# Editing a minibinder against an HK97 gp10 family phage protein

Our target was an HK97 gp10 family phage protein from Actinomycetes.

Target sequence: MAGGGPPFSLRVETHDGLAALVRAIRAEEDGKELRKELAKNMRDALKPGAQEAKSSIMSMSSGGLRTSPALRSSVAKKIRPEVKLGGRWSGARVKAFKTKNVRGFPNAPKRLNRASGWRHPVYGNREVWVQQRGKVDWFDRSFAGREGVYRAAVEQAMEDMARRIAARAR

Starting minibinder sequence: SRAARARMKRLRRMVEALAEAHPALAPRSPGFRDAFREIAEVLREVVERNPLSEENRRWLLRKADLFSRPR

A model of the two together, with the target as the first chain:
Amino acid sequence: MAGGGPPFSLRVETHDGLAALVRAIRAEEDGKELRKELAKNMRDALKPGAQEAKSSIMSMSSGGLRTSPALRSSVAKKIRPEVKLGGRWSGARVKAFKTKNVRGFPNAPKRLNRASGWRHPVYGNREVWVQQRGKVDWFDRSFAGREGVYRAAVEQAMEDMARRIAARAR
Amino acid sequence: SRAARARMKRLRRMVEALAEAHPALAPRSPGFRDAFREIAEVLREVVERNPLSEENRRWLLRKADLFSRPR
């Protein structure tokens, strides 16, 4: 099990059964389309979780001054479902990716994981600094213990695909 | 026929993959157990409705029995 997974990741499906199901899909004549459909349905199952995390980051406030929406928007844009079917691993998760699209702030998700947060310059203007306050465990708290709901929804997509594959043998 | 042999070859690959998945998925969820029971029913229908070699018939029925088990 390789370490170094990105921070701020809720993994809801990561077992060998998914990999075996993907192999069954590949045995079908239209396996590429079935695989895309499975991945889409698993991502759709995770969209509510991604939206909760986006709402969490967008609800944070700046200390003492108006909100800096550009930073929080950049973090939110990098929160999304990720589904991998095959390759070195198979799985499904909601992930807050690094914010490399914002110069100087690639680790913003981590920086916001403390109450004091982070002072940063406004778009490279080092003469103007703002405080973006954070929230301890903001990402994990976004899900409010609903991990089981998201896991069950992802498993439903897998169950449906297994039934569809078998039905084709008729 | 050629099409029938190709179909059986695809079926065999699909069943082998599902048999590999069964021990990982069936204990995890009643939904997976139900799905595998439905798969077992499909396999039994295939055996009933198609002329198969005795080897393929026995193999498919063995897999159907496996998929019917709760664990």
């Amino acid at each position: 099990m390789a370490g170094g997974g990105p921070p701020f990741s809720l993994r809801v499906e990561t077992h060998d059964g998914l990999a075996a199901l993907v192999r069954a899909i590949r045995a079908e004549e239209d396996g590429k389309e079935l695989r895309k459909e499975l991945a889409k349905n698993m991502r759709d199952a995770l969209k509510p979780g991604a939206q909760e995390a986006k709402s969490s980051i967008m609800s944070m406030s700046s200390g003492g001054l108006r909100t800096s929406p550009a930073l929080r928007s950049s973090v939110a844009k990098k929160i999304r479902p990720e589904v991998k079917l095959g390759g070195r691993w198979s799985g499904a998760r909601v992930k807050a990716f690094k914010t490399k699209n914002v110069r100087g702030f690639p680790n913003a998700p981590k920086r916001l994981n403390r109450a004091s947060g982070w002072r940063h310059p406004v778009y490279g203007n080092r003469e103007v600094w703002v405080q973006q306050r954070g929230k301890v465990d903001w990402f994990d708290r976004s899900f409010a213990g609903r991990e089981g709901v998201y896991r069950a929804a992802v498993e439903q997509a897998m169950e449906d695909m297994a039934r569809r594959i078998a039905a084709r043998a008729r | 026929s050629r099409a029938a042999r190709a179909r059986m070859k695809r079926l065999r690959r699909m069943v082998e993959a599902l048999a590999e998945a069964h021990p990982a998925l069936a204990p995890r969820s009643p939904g997976f157990r139900d799905a595998f029971r439905e798969i077992a029913e499909v396999l039994r229908e295939v055996v009933e409705r198609n002329p198969l070699s005795e080897e393929n018939r026995r193999w498919l029925l063995r897999k159907a029995d496996l998929f019917s088990r709760p664990r």

Nothing here was measured; every structure and outcome was predicted.

## 1. A17E

We began with A17E, whose affinity for the target was estimated to be lower than that of the starting design. In the binder's first helix, Ala17 had rested against the target's Arg23 and Ala24. Glutamate kept those contacts and added a salt bridge to Arg23. Perhaps the bridge could not repay the cost of pulling water away from a charged group. The start remained our working design.

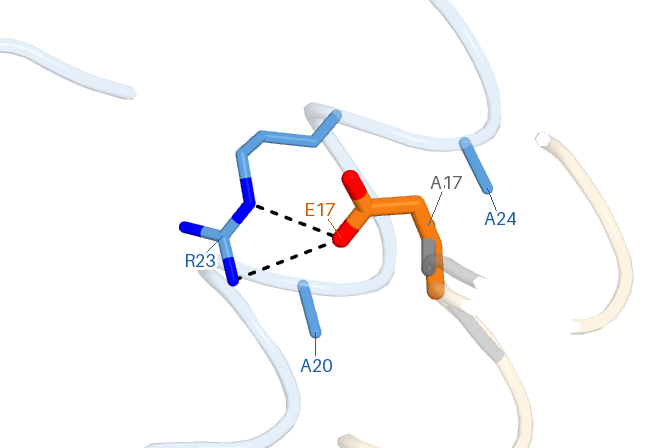
A17E beside target Ala20, Arg23 and Ala24, with the old side chain gray, the new one orange and the target residues blue. The close-ups each come from a single predicted structure, whose polar contacts are dashed; the text goes by what most predictions agree on, which may be fewer bonds.

## 2. F32Q

With F32Q, predicted affinity decreased sharply. Phe32, in the binder's second helix, had lain against the target's Glu155, Met158 and Glu159, and with glutamine the binder could not be placed reliably. Remember that even glutamates have nonpolar stems: together with methionine, these probably suited an aromatic ring better than a polar amide.

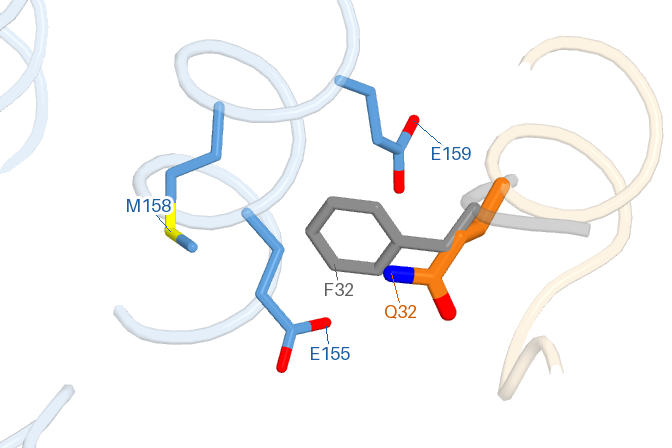
F32Q, overlaid on the earlier design's pose, with target Glu155, Met158 and Glu159.

## 3. A17D, V42A and W59H

The binder bearing A17D, V42A and W59H was predicted to underperform the working design badly. Its Ala17 had met target Arg23 and Ala24, its second-helix Val42 had met Ala166 and Arg170, and its third-helix Trp59 had made no lasting target contact. The new complex was too uncertain to read, and this design alone could not separate the edits.

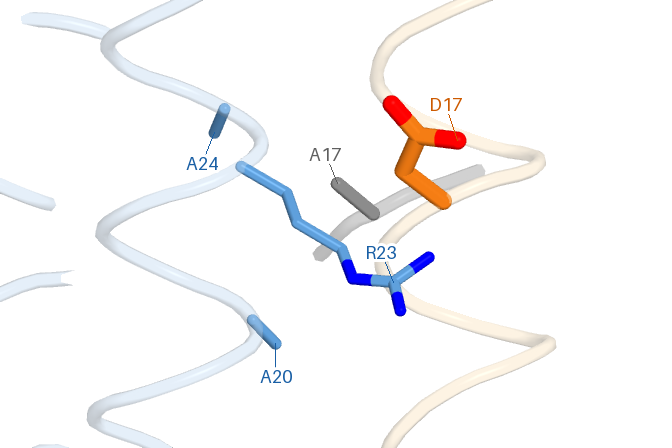
A17D with target Ala20, Arg23 and Ala24.

## 4. A35L, E38R and V46T

For A35L, E38R and V46T, affinity was estimated to be far below that of the working design. Along the binder's second helix, Ala35 and Glu38 had touched target Arg163, while Val46 had touched target Ala169. No dependable arrangement emerged afterward. Arginine facing arginine could have caused repulsion, and leucine could have caused crowding, but neither was tested separately.

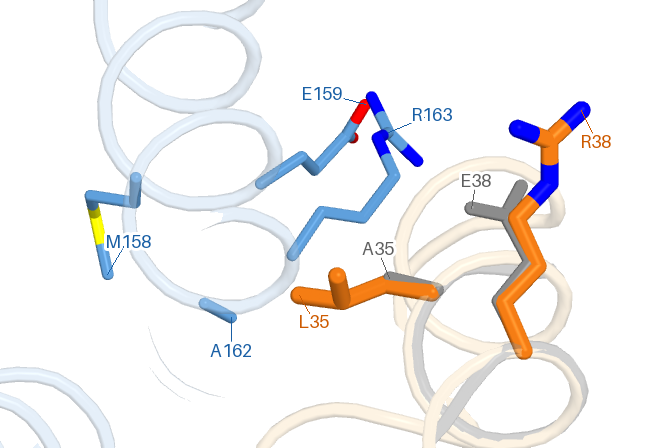
A35L and E38R, overlaid on the earlier pose, with target Met158, Glu159, Ala162 and Arg163.

## 5. F32L

The F32L variant's computed affinity fell steeply. Where the binder's ring had covered target Glu155, Met158 and Glu159, leucine yielded no trustworthy fit. Taken with the glutamine result, this suggested that being hydrophobic was not enough, and that the ring's size or flat shape mattered.

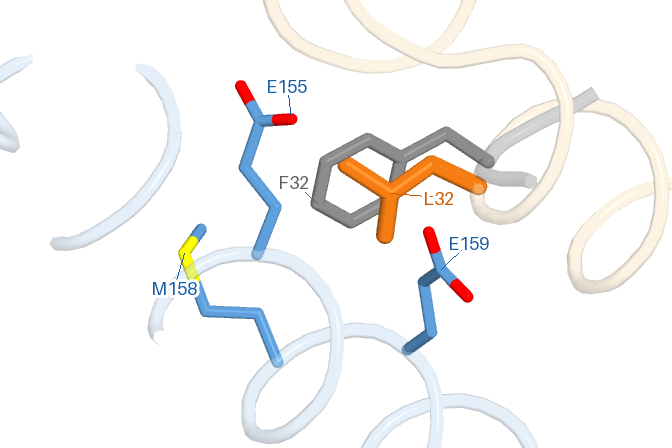
F32L with target Glu155, Met158 and Glu159.

## 6. A6R, A24D and V42A

The binder bearing A6R, A24D and V42A outperformed the working design in the predictions. In its first helix, position 6 had no persistent target contact before or after. Binder Ala24 had only grazed target Asp16 and Gly17, whereas aspartate settled against Gly17 and hydrogen-bonded to its backbone. Glycine, lacking a side chain, leaves its backbone easy to approach.

In the second helix, Ala42 kept contact with target Arg170 but gave up Ala166. Binder Glu45 gained packing against that arginine, and binder Val46 drew back from target Ala169. The new hydrogen bond was a plausible contributor, though no edit was isolated. All three were carried into the new working design.

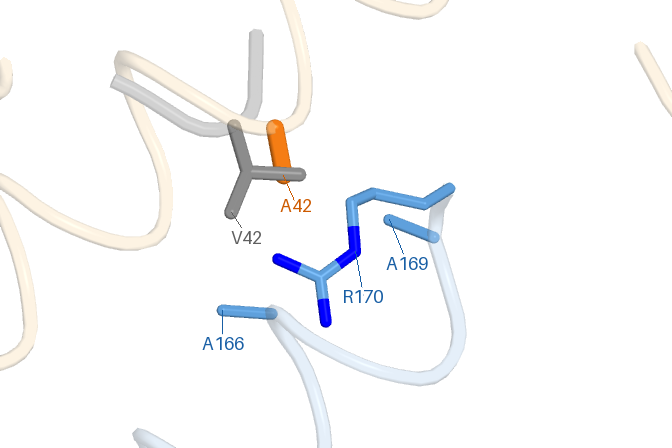
V42A with target Ala166, Ala169 and Arg170.

## 7. R13I, A17D and L52P

With R13I, A17D and L52P, estimated affinity was much lower than the working design's. The binder's first-helix Arg13 had brushed target Ala27, its Ala17 had sat against Arg23 and Ala24, and its loop residue Leu52 had no regular target partner. The variant's placement was unresolved. Either the charge at 17 or a backbone constrained by proline might have contributed.

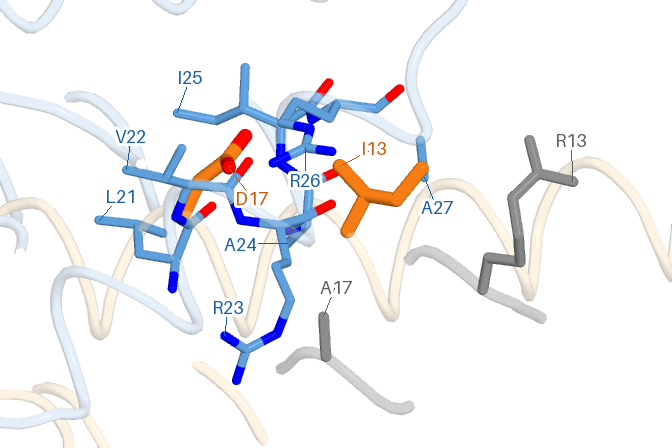
A17D and R13I, overlaid on the earlier pose, with target residues including Arg23, Ala24 and Ala27.

## 8. R28E, E38T and V46F

Predicted affinity decreased greatly with R28E, E38T and V46F. Binder Arg28, ending the first helix, had touched target His15 and formed a salt bridge with Glu155. Binder Glu38 had bridged to target Arg163, and binder Val46 had just reached Ala169. We had no credible new contacts to inspect, but reversing one charge and removing another would be expected to break those bridges.

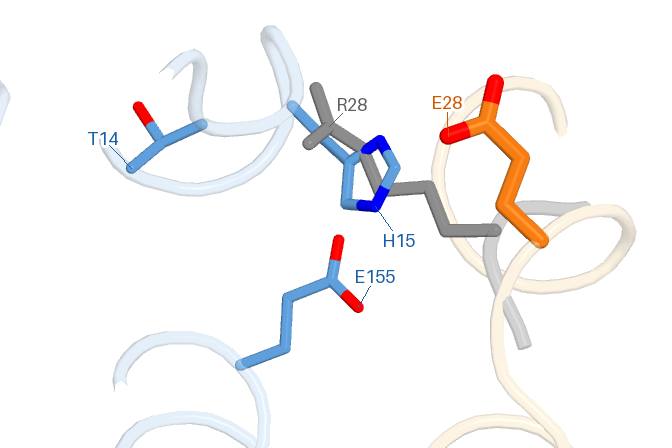
R28E with target Thr14, His15 and Glu155.

## 9. A17D, D24V and K63H

The design carrying A17D, D24V and K63H was predicted to trail the working design by a wide margin. Binder Asp17 kept alanine's contacts with target Arg23 and Ala24 and added a salt bridge to Arg23. Binder Val24 still touched target Gly17, but its nonpolar side chain could not make the hydrogen bond. Position 63, in the third helix, had no stable target contact either way. Again, an added salt bridge was no guarantee of improvement.

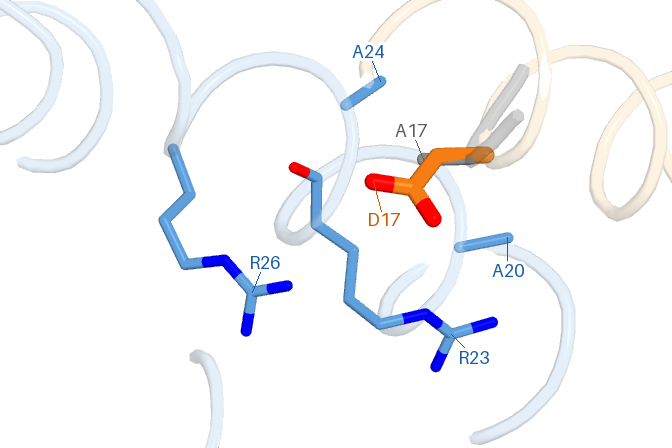
A17D with target Ala20, Arg23, Ala24 and Arg26.

## 10. A17D

For A17D alone, affinity was estimated to be far lower than that of the working design. The binder alanine's fit against target Arg23 and Ala24 gave way to an uncertain complex. This edit was thus sufficient for a large loss, and may have burdened the earlier combinations containing it. Since glutamate also lost ground, the site seemed to prefer something small and uncharged.

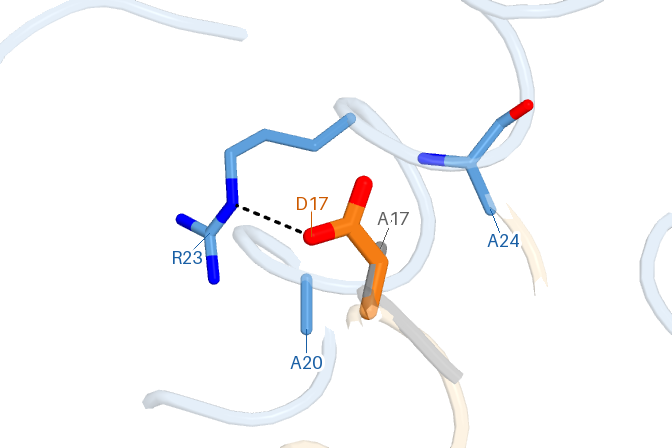
A17D beside target Ala20, Arg23 and Ala24.

## 11. M14R

The M14R variant's modelled affinity dropped markedly. Met14, in the binder's first helix, had nestled against target Ala24 and Ile165. Arginine instead met target Glu28 and Arg168, forming a salt bridge with Glu28.

Notice what happened along the helix: binder Ala17 lost its packing with target Arg23, binder Leu18 lost target Ala24, and binder Asp24 lost its hydrogen bond to Gly17. Methionine's nonpolar fit apparently helped seat the whole helix.

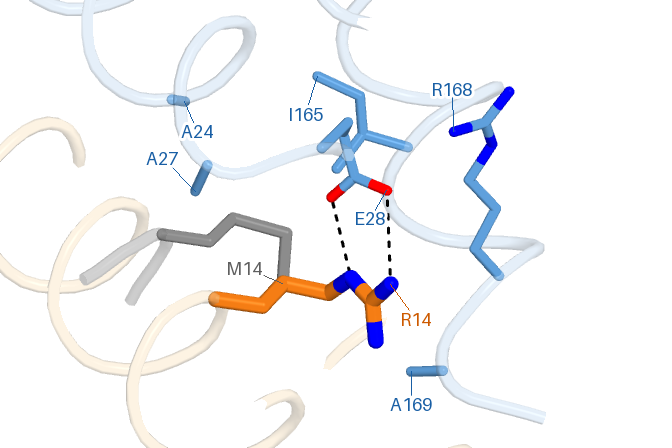
M14R with target residues including Ala24, Glu28, Ile165 and Arg168.

## 12. D24W

The binder bearing D24W was computed to underperform the working design severely. Tryptophan lay against target Asp16 and Gly17, and binder Arg28 gained packing against target Glu155, but aspartate's hydrogen bond to Gly17 was gone. As with the valine-containing design, packing seemed a poor substitute for that polar contact.

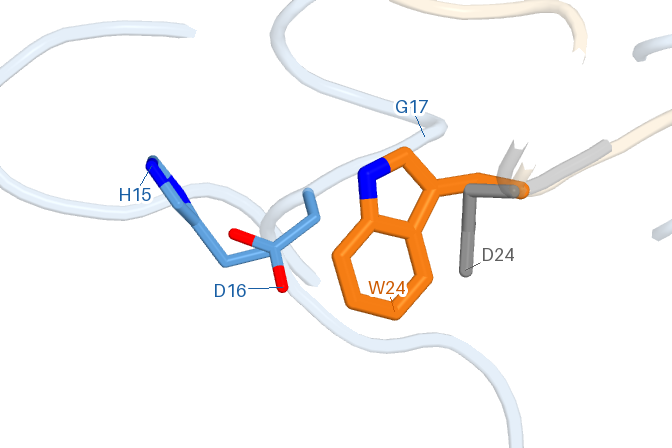
D24W with target His15, Asp16 and Gly17.

## 13. P30A

The P30A variant's affinity was estimated to be higher than that of the working design. Neither proline nor alanine, at the start of the binder's second helix, made sustained contact with the target, so the contacts did not explain the gain. Alanine might have let the backbone near binder Phe32 settle more comfortably. The edit joined the working design.

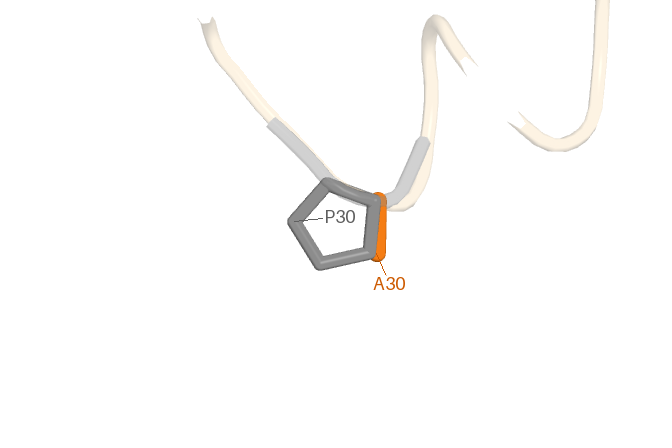
P30A, with no target residue near enough to be drawn.

## 14. R28P, G31Y and A42L

With R28P, G31Y and A42L, predicted affinity decreased steeply. Binder Arg28 had formed salt bridges with target Glu13 and Glu155. In the second helix, Gly31 had skimmed target Glu159 and Arg163, and Ala42 had leaned on Arg170. The variant found no well-defined position. Proline removed a charge and could have distorted the helix, while either larger side chain could have crowded the interface.

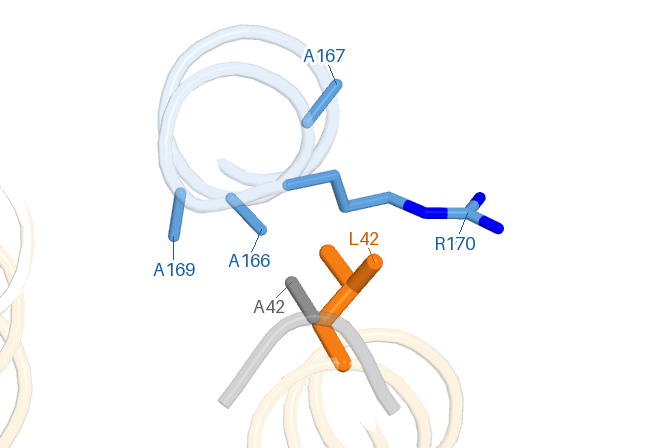
A42L with target Ala166, Ala167, Ala169 and Arg170.

## 15. V15A

The binder bearing V15A fell far short of the working design in the predictions. Val15, in its first helix, had no consistent target contact, and the alanine variant could not be positioned with any certainty. Contacts offered no explanation, though valine may have supported the binder's own fold.

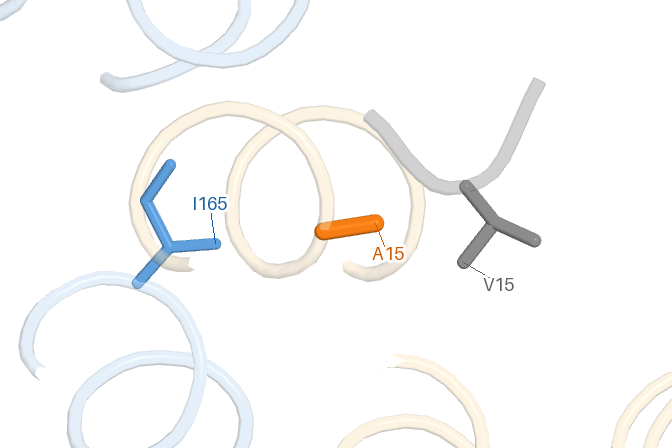
V15A, overlaid on the earlier pose, with target Ile165.

## What the target wanted

The best design came from step 13 and carried A6R, A24D, P30A and V42A. It was predicted to bind far better than the start, with a confidently modelled interface.

Final sequence: SRAARRRMKRLRRMVEALAEAHPDLAPRSAGFRDAFREIAEALREVVERNPLSEENRRWLLRKADLFSRPR

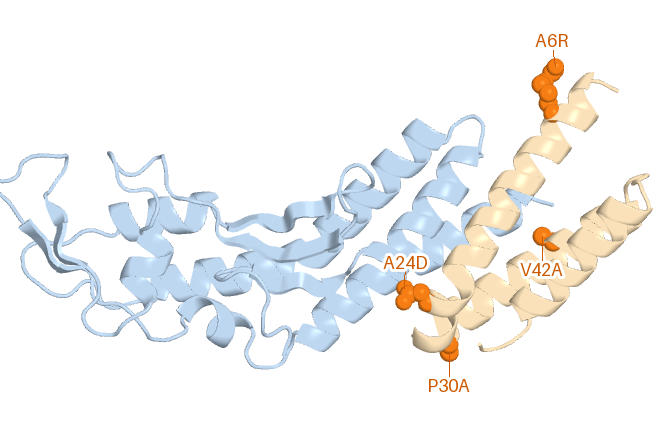
The final complex, with the target pale blue, the binder pale orange and side chains differing from the start as orange spheres.

So what did the predictions favor? They favored a nonpolar center on the binder: an aromatic ring at 32 against target Met158 and its neighboring glutamates, methionine at 14 against target Ala24 and Ile165, and a small alanine at 17.

Around that center, the favored binder paired opposite charges, with its Arg10 and Arg28 meeting target glutamates, and its Glu20, Asp34, Glu38 and Glu45 meeting target arginines, though none of these was edited alone. Its Asp24 reached the backbone of target Gly17 despite the like charges of target Glu13 and Asp16 nearby. Away from direct contact, the predictions preferred alanine at 30 and valine at 15.

They argued against an acid at 17, arginine at 14, tryptophan at 24 and giving up the ring at 32. On this surface, they favored preserving a close nonpolar fit over disturbing it for another salt bridge.